# An antibody Fv against an AlpA family regulator, substitution by substitution

The surface this antibody Fv covered on its target, an AlpA family transcriptional regulator, ran from a helix through a proline-containing loop to a short strand, with another helix along one edge.

Target sequence: MALAFSPIATPTLLRLPGVCAQVGLSKSQIYRLIRAGDFPPPVRLGANSVAWPADQIGMWVHEKISAVRLV

Starting design: VH: EVQLVESGGGLVQPGGSLRLSCAASGFSVSKYIIHWVRQAPGKGLEWVAYINAKFGSTDYADSVKGRFTISADTSKNTAYLQMNSLRAEDTAVYYCARLRTDDGTFTGFYFLYWGQGTLVTVSS VL: DIQMTQSPSSLSASVGDRVTITCRASQDISDLLAWYQQKPGKAPKLLIYSASTLQSGVPSRFSGSGSGTDFTLTISSLQPEDFATYYCQQTYTIWATFGQGTKVEIK

Co-folded model of the target and the binder:
Amino acid sequence: MALAFSPIATPTLLRLPGVCAQVGLSKSQIYRLIRAGDFPPPVRLGANSVAWPADQIGMWVHEKISAVRLV
Amino acid sequence: EVQLVESGGGLVQPGGSLRLSCAASGFSVSKYIIHWVRQAPGKGLEWVAYINAKFGSTDYADSVKGRFTISADTSKNTAYLQMNSLRAEDTAVYYCARLRTDDGTFTGFYFLYWGQGTLVTVSS
Amino acid sequence: DIQMTQSPSSLSASVGDRVTITCRASQDISDLLAWYQQKPGKAPKLLIYSASTLQSGVPSRFSGSGSGTDFTLTISSLQPEDFATYYCQQTYTIWATFGQGTKVEIK
């Protein structure tokens, strides 16, 4: 029996500082990657408010870790 | 060299459907974001939609949301704009466009590369 | 949405004139603004990005200025090939919005 859970189905959004912290990149690096099509684009929350789905950020990180494996 | 070529425009009745194509060369649509921007006759530019095919991310202008669908076929290196429930106000030249990506610092989301446009006329 | 308002909507000018076009954003967009030139029957052409940086191949008579909400495109000495429509675009977000355009006509 698993005794501790996070609600995986609950949407969690990260703001840019949280995205930077999770992926280890600067704001400028993230935006260059978005423009290049190499990073998930944000979703709109309002007039000048954007966020990233945390699951998409996690998947991006996982993909990068897998890509550097030797075998 | 980067090139974008639109096709599929034409005359269609209100309530009809039409699919536009944006054939890309010099880059892969699986690696770059494709945008659609339209221009009604004698009017200004209006952003319509984008697709990031790598992540399956799309978004639309409110004026077309629920009626238009952007997609990509990576095997044909082509993006598509499926336009359903067309209205007279959808009459426009439709451009596909791609962002500039080759700077060392972020300088904004702006379009260096444009197709020649394809005309859609929605008329009874 | 970030709204962009251009002024004027049209103007008449003679070859050699100094032409000024303004663009106002509904919120602070830093210097993240582009200018495009469009001639009839053609796609827009990028002139300026980051408010003031000329795109490669654009003549030096074009200049841009501004930051925050207020931006200006200037043509220092209008040439025959400059009669066109000009658009500003906020480049702050991936959801592009454009000004309504400024048509520059021969006087």

Binder residues carry a VH or VL prefix, and residues without one belong to the target. Numbering runs sequentially along each chain, not by an antibody scheme. Each round tested substitutions on the incumbent, the best design so far. All structures and binding outcomes came from computation, not experiment.

## Round 1: VH K54R and S57H

With VH K54R and S57H engineered into CDR-H2, the target was predicted to find the binder a looser partner. VH K54 had formed a salt bridge with D38, and VH S57 had rested against P41. The variant could not be placed reliably, and neither substitution could be blamed from this round alone.

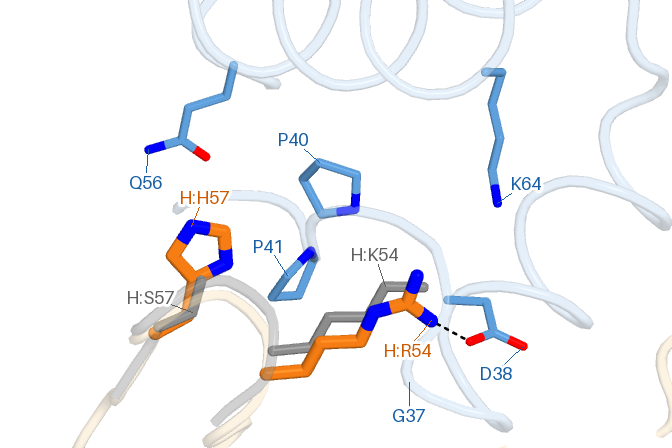
VH K54R and S57H near D38, P41 and K64, with old side chains gray, new ones orange and target residues blue. Only one of the repeated predictions is pictured each time, with dashes for its possible hydrogen bonds; a bond that most other predictions lack is treated as absent in the text.

## Round 2: VH K54R

Benchmarked against the incumbent, VH K54R alone ranked higher for predicted binding and was kept. Arginine retained the D38 salt bridge and added one to E63, probably because its broad, far-reaching guanidinium group could span both acids. That pointed to VH S57H as the earlier liability.

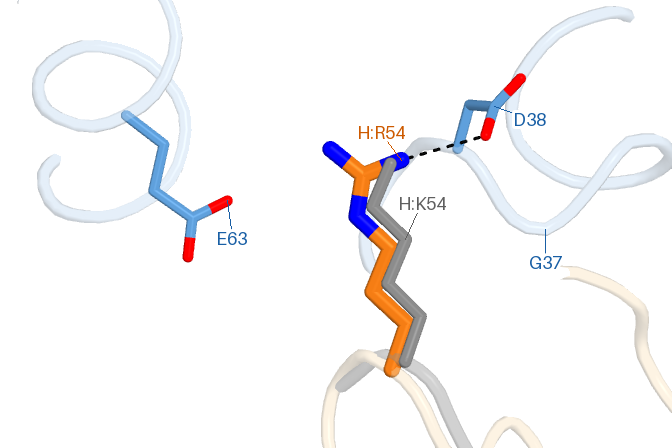
VH K54R beside G37, D38 and E63.

## Round 3: VH F55Y and S57H

VH F55Y with S57H produced looser modelled binding than the incumbent. VH F55 had nestled among D38, F39, P40 and W60, and the variant had no dependable binding geometry. Histidine may have crowded P41, but the tyrosine's effect was not isolated.

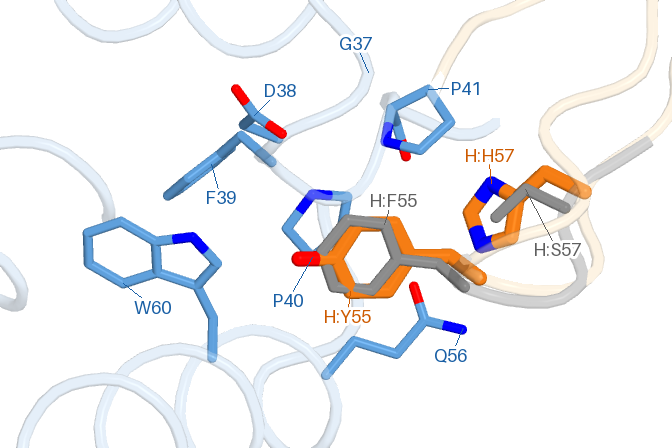
VH F55Y and S57H with F39, P40, P41 and W60.

## Round 4: VH N52S

The VH N52S variant was predicted to associate far more readily and became the incumbent. This CDR-H2 position traded a hydrogen bond to the G37 backbone for contact with P41. VH F55 also reached P41 and made a backbone hydrogen bond to Q56, while VH K31 gained a salt bridge to D38 and VH I33 left G37. The smaller serine plausibly let the surrounding loops settle more snugly.

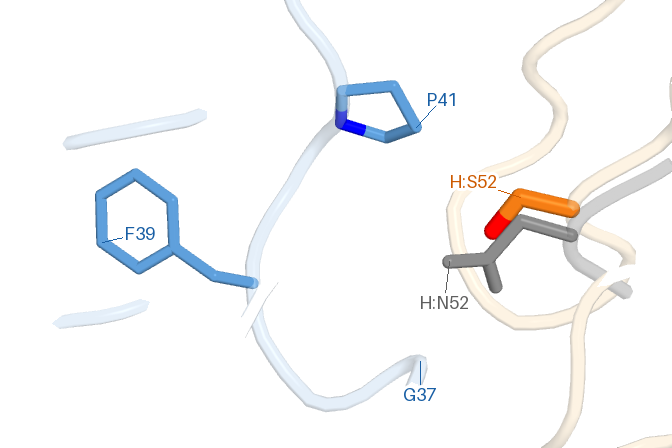
VH N52S beside G37, F39 and P41.

## Round 5: VH F106Y

With VH F106Y in CDR-H3, the target was expected to find the binder a looser partner. Phenylalanine had lain against Y31, R32 and R35 on the helix. Tyrosine lost R35, perhaps because its hydroxyl shifted the ring, and a hydrogen bond from VL Q27 to N48 also disappeared.

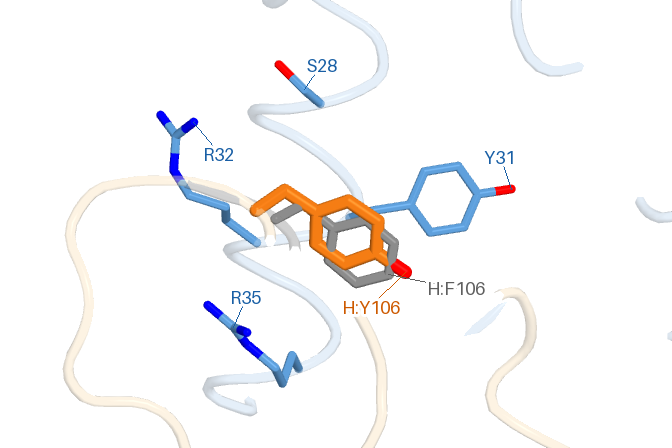
VH F106Y with Y31, R32 and R35.

## Round 6: VH D59G

VH D59G ranked far below the incumbent for computed binding. It removed the CDR-H2 carboxylate that had paired with R44, and no trustworthy complex emerged. Losing that contact, making the backbone more flexible, or both could have been responsible.

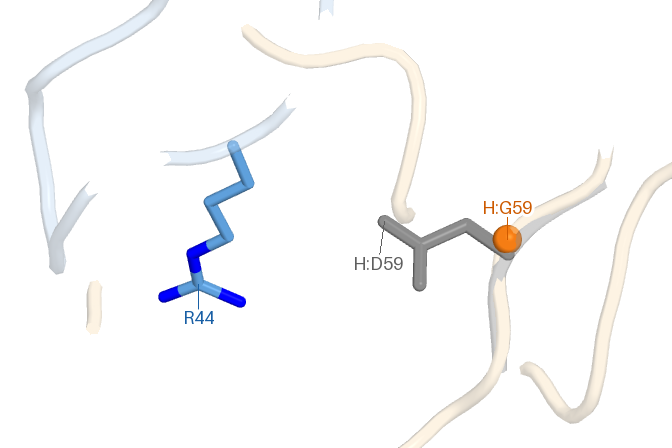
VH D59G and the target's R44.

## Round 7: VL I94S

VL I94S in CDR-L3 produced far looser predicted binding. The isoleucine had only grazed I34, yet the serine variant could not be positioned with confidence. So slight a contact did not explain so large a drop.

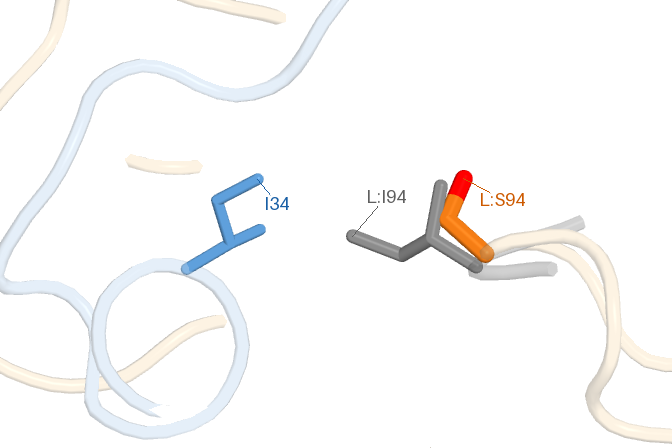
VL I94S near I34, with the variant overlaid on the earlier design's pose.

## Round 8: VL W95S

The VL W95S variant was modelled as associating less readily than the incumbent. This CDR-L3 tryptophan had covered P42, R44 and V50, whereas serine merely brushed R44. New hydrogen bonds from VH Y50 to the P42 backbone and VH S57 to Q56 apparently could not replace the broad ring.

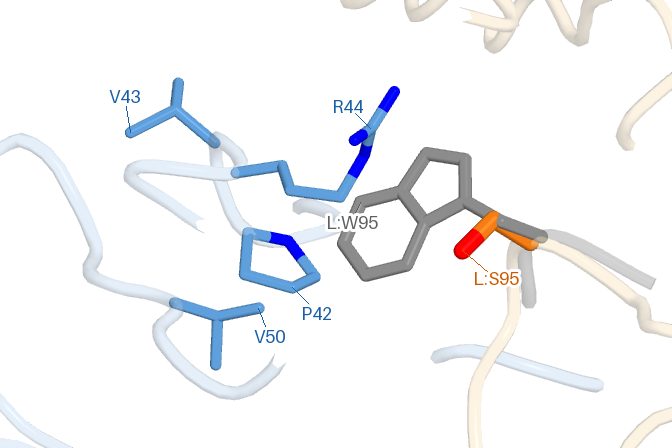
VL W95S with P42, R44 and V50.

## Round 9: VH D59E

Given VH D59E, the binder was predicted to be about as tight a partner as before, so aspartate stayed. Glutamate lacked the salt bridge but leaned on R44 and hydrogen-bonded to its backbone, while VH Y60 lost its own bond to R44. Engaging this arginine seemed to matter more than the exact means.

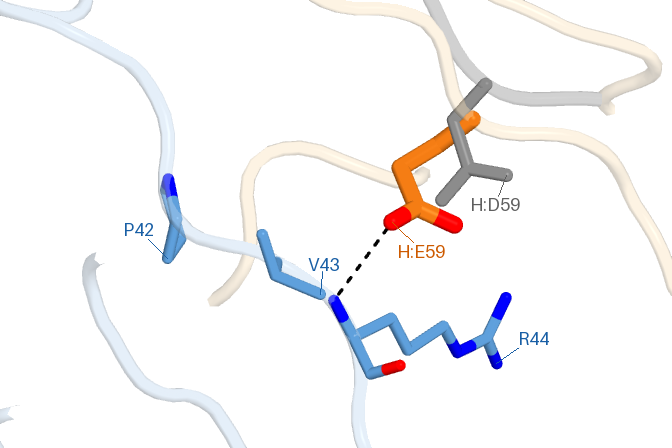
VH D59E beside P42, V43 and R44.

## Round 10: VH L99Y and G104E

Set against the incumbent, VH L99Y with G104E ranked higher for predicted binding, and both CDR-H3 substitutions were carried forward. Tyrosine lay against R35, as leucine had. Glutamate gave up glycine's backbone hydrogen bond to R32 and scarcely met that residue. Elsewhere, VH R54 no longer sat near the like-charged K64. An aromatic ring and an added negative charge could each suit this arginine-bearing helix, but neither was tested alone.

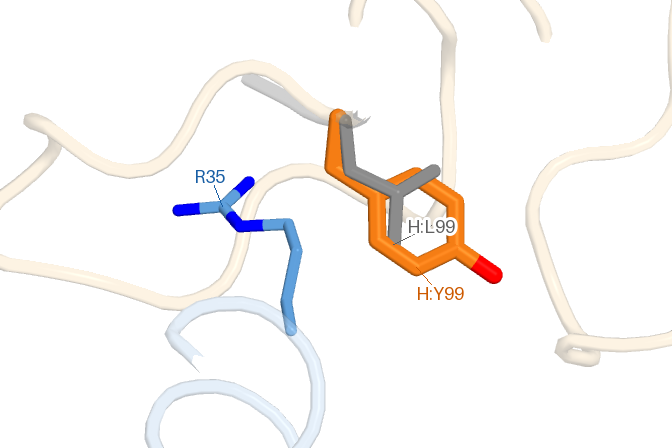
VH L99Y next to R35.

## Round 11: VH G108R

VH G108R produced far looser computed binding, with no reliable placement on the target. The backbone of this CDR-H3 glycine had hydrogen-bonded to R35. A bulky, positive side chain probably crowded the loop or repelled that arginine.

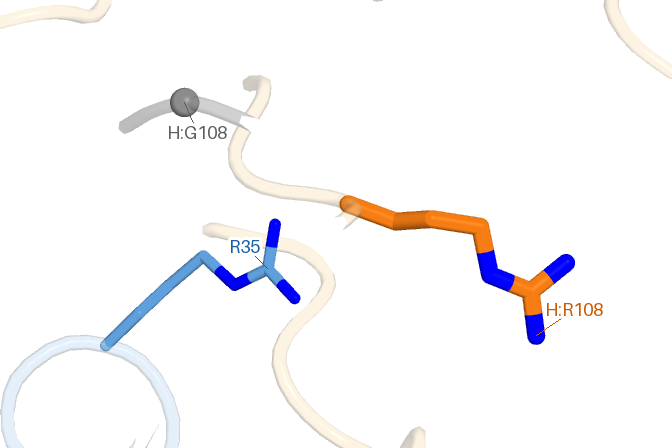
VH G108R near R35, with the variant superimposed on the earlier design's pose.

## Round 12: VH F55I and D59S

The variant carrying VH F55I and D59S was expected to associate far less readily. Isoleucine held on to F39, P40 and P41 but lost D38, W60 and the backbone bond to Q56. Serine offered no lasting replacement for the R44 salt bridge. Either loss could have driven the decline.

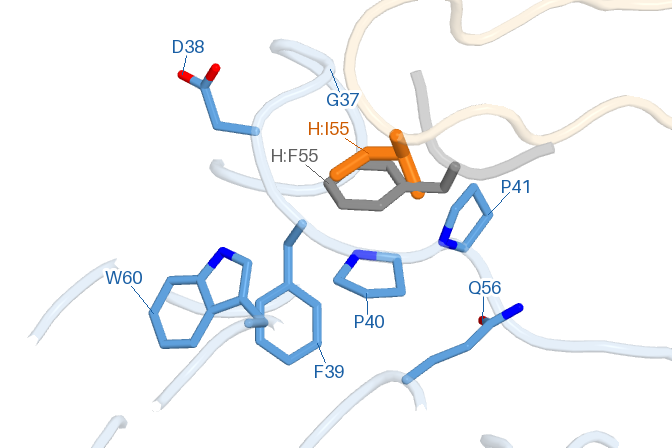
VH F55I among F39, P40, P41 and W60.

## Round 13: VH S52D and Y110H

With VH S52D and Y110H built in, the binder became a looser partner in the prediction. Aspartate still touched P41, and the CDR-H3 histidine, like the tyrosine before it, only skimmed R35. However, the VH K31 salt bridge to D38 and the VH T105 backbone bond to R35 vanished, suggesting indirect effects of one or both substitutions.

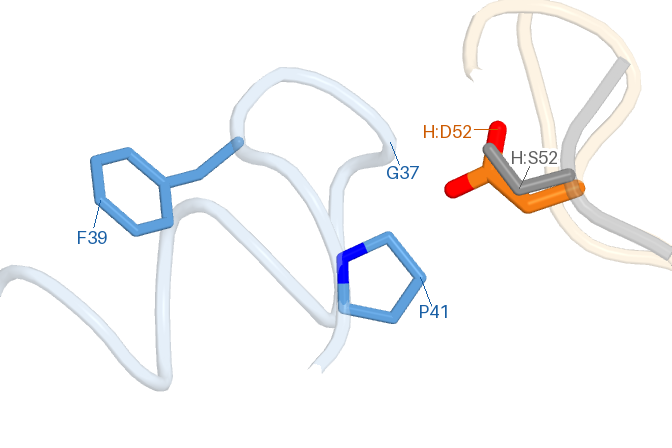
VH S52D with G37, F39 and P41.

## Round 14: VH R54Y

Compared with the incumbent, VH R54Y ranked lower for modelled binding. Arginine had bridged D38 and E63 and hydrogen-bonded to the G37 backbone, while tyrosine managed only a hydrogen bond to E63. This acidic patch appeared to prefer a positive charge.

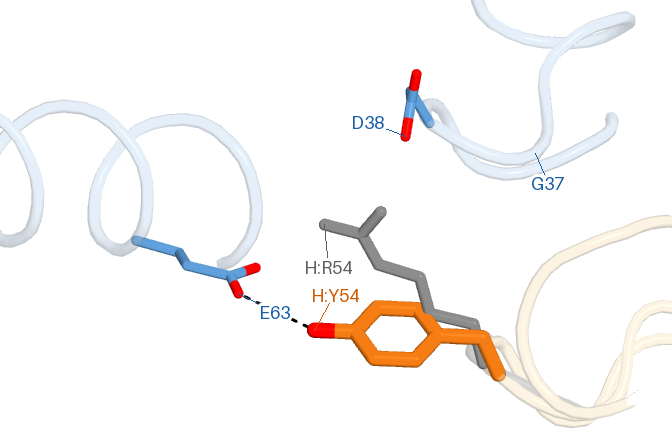
VH R54Y beside G37, D38 and E63.

## Round 15: VH F106L

VH F106L gave far looser predicted binding. The packing against Y31, R32 and R35 gave way to a backbone hydrogen bond to R35, and VH T105 and VH T107 lost their bonds to that arginine. The flat ring may have both covered the helix and braced the loop.

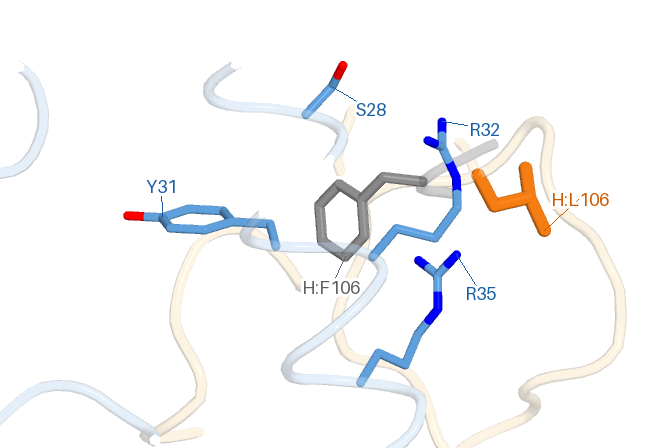
VH F106L with Y31, R32 and R35.

## Round 16: VH S57V

The VH S57V variant was computed to associate about as readily as the incumbent, which stayed in place. Valine sat against P41 as serine had, suggesting that compact size mattered more here than polarity.

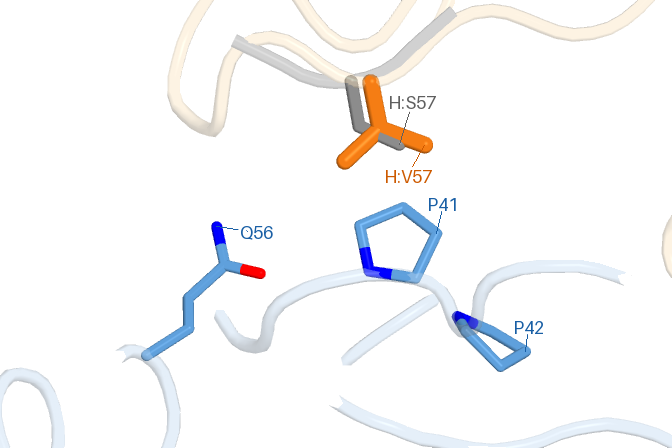
VH S57V near P41, P42 and Q56.

## Round 17: VH R100F and T107I

With VH R100F and T107I in CDR-H3, the target was predicted to find the binder a far looser partner. Phenylalanine preserved the backbone bond to R35, while isoleucine exchanged threonine's R35 hydrogen bond for contact with S28 and R32. Neighbors gained contacts with R35, but VH F106 came away from Y31 and R32. The loop seemed to have rearranged, though neither substitution could be singled out.

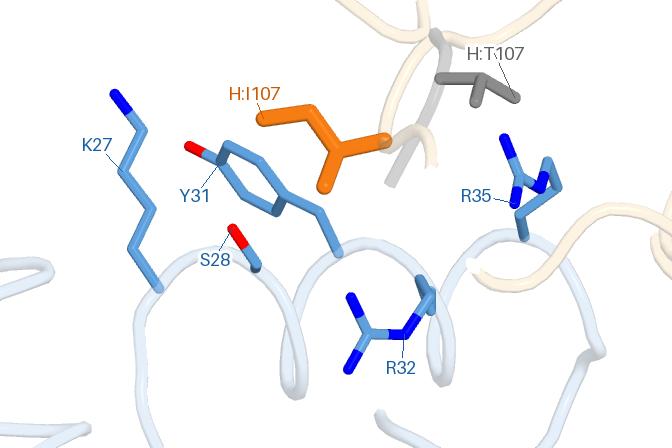
VH T107I near S28, R32 and R35, with the old binder overlaid on the new pose.

## The resulting design

The overall best was the round 10 design, carrying VH N52S, K54R, L99Y and G104E. It ranked far above the start for predicted binding, with a confidently modelled interface.

Final design: VH: EVQLVESGGGLVQPGGSLRLSCAASGFSVSKYIIHWVRQAPGKGLEWVAYISARFGSTDYADSVKGRFTISADTSKNTAYLQMNSLRAEDTAVYYCARYRTDDETFTGFYFLYWGQGTLVTVSS VL: DIQMTQSPSSLSASVGDRVTITCRASQDISDLLAWYQQKPGKAPKLLIYSASTLQSGVPSRFSGSGSGTDFTLTISSLQPEDFATYYCQQTYTIWATFGQGTKVEIK

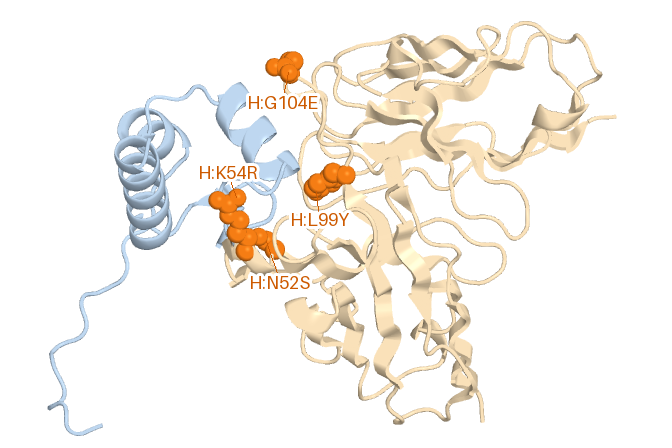
The whole final complex, with the target pale blue, the binder pale orange and side chains changed from the start as orange spheres.

## What this target wants from a binder

Around the target's loop and the acidic D38 and E63, the predictions favored arginine at VH 54, serine at VH 52 and a compact serine or valine at VH 57. Phenylalanine at VH 55 made broad contact, though its replacements were only tested in pairs.

On the helix, they favored a CDR-H3 wrapped around R35, with phenylalanine at VH 106, glycine at VH 108 and, as a pair, tyrosine at VH 99 and glutamate at VH 104. Around R44, they favored either acidic residue at VH 59 and tryptophan at VL 95.

The predictions argued against glycine at VH 59, tyrosine at VH 54, tyrosine or leucine at VH 106, arginine at VH 108 and probably histidine at VH 57. They also disfavored shrinking VL W95 or VL I94 to serine, even though the isoleucine hardly met the target.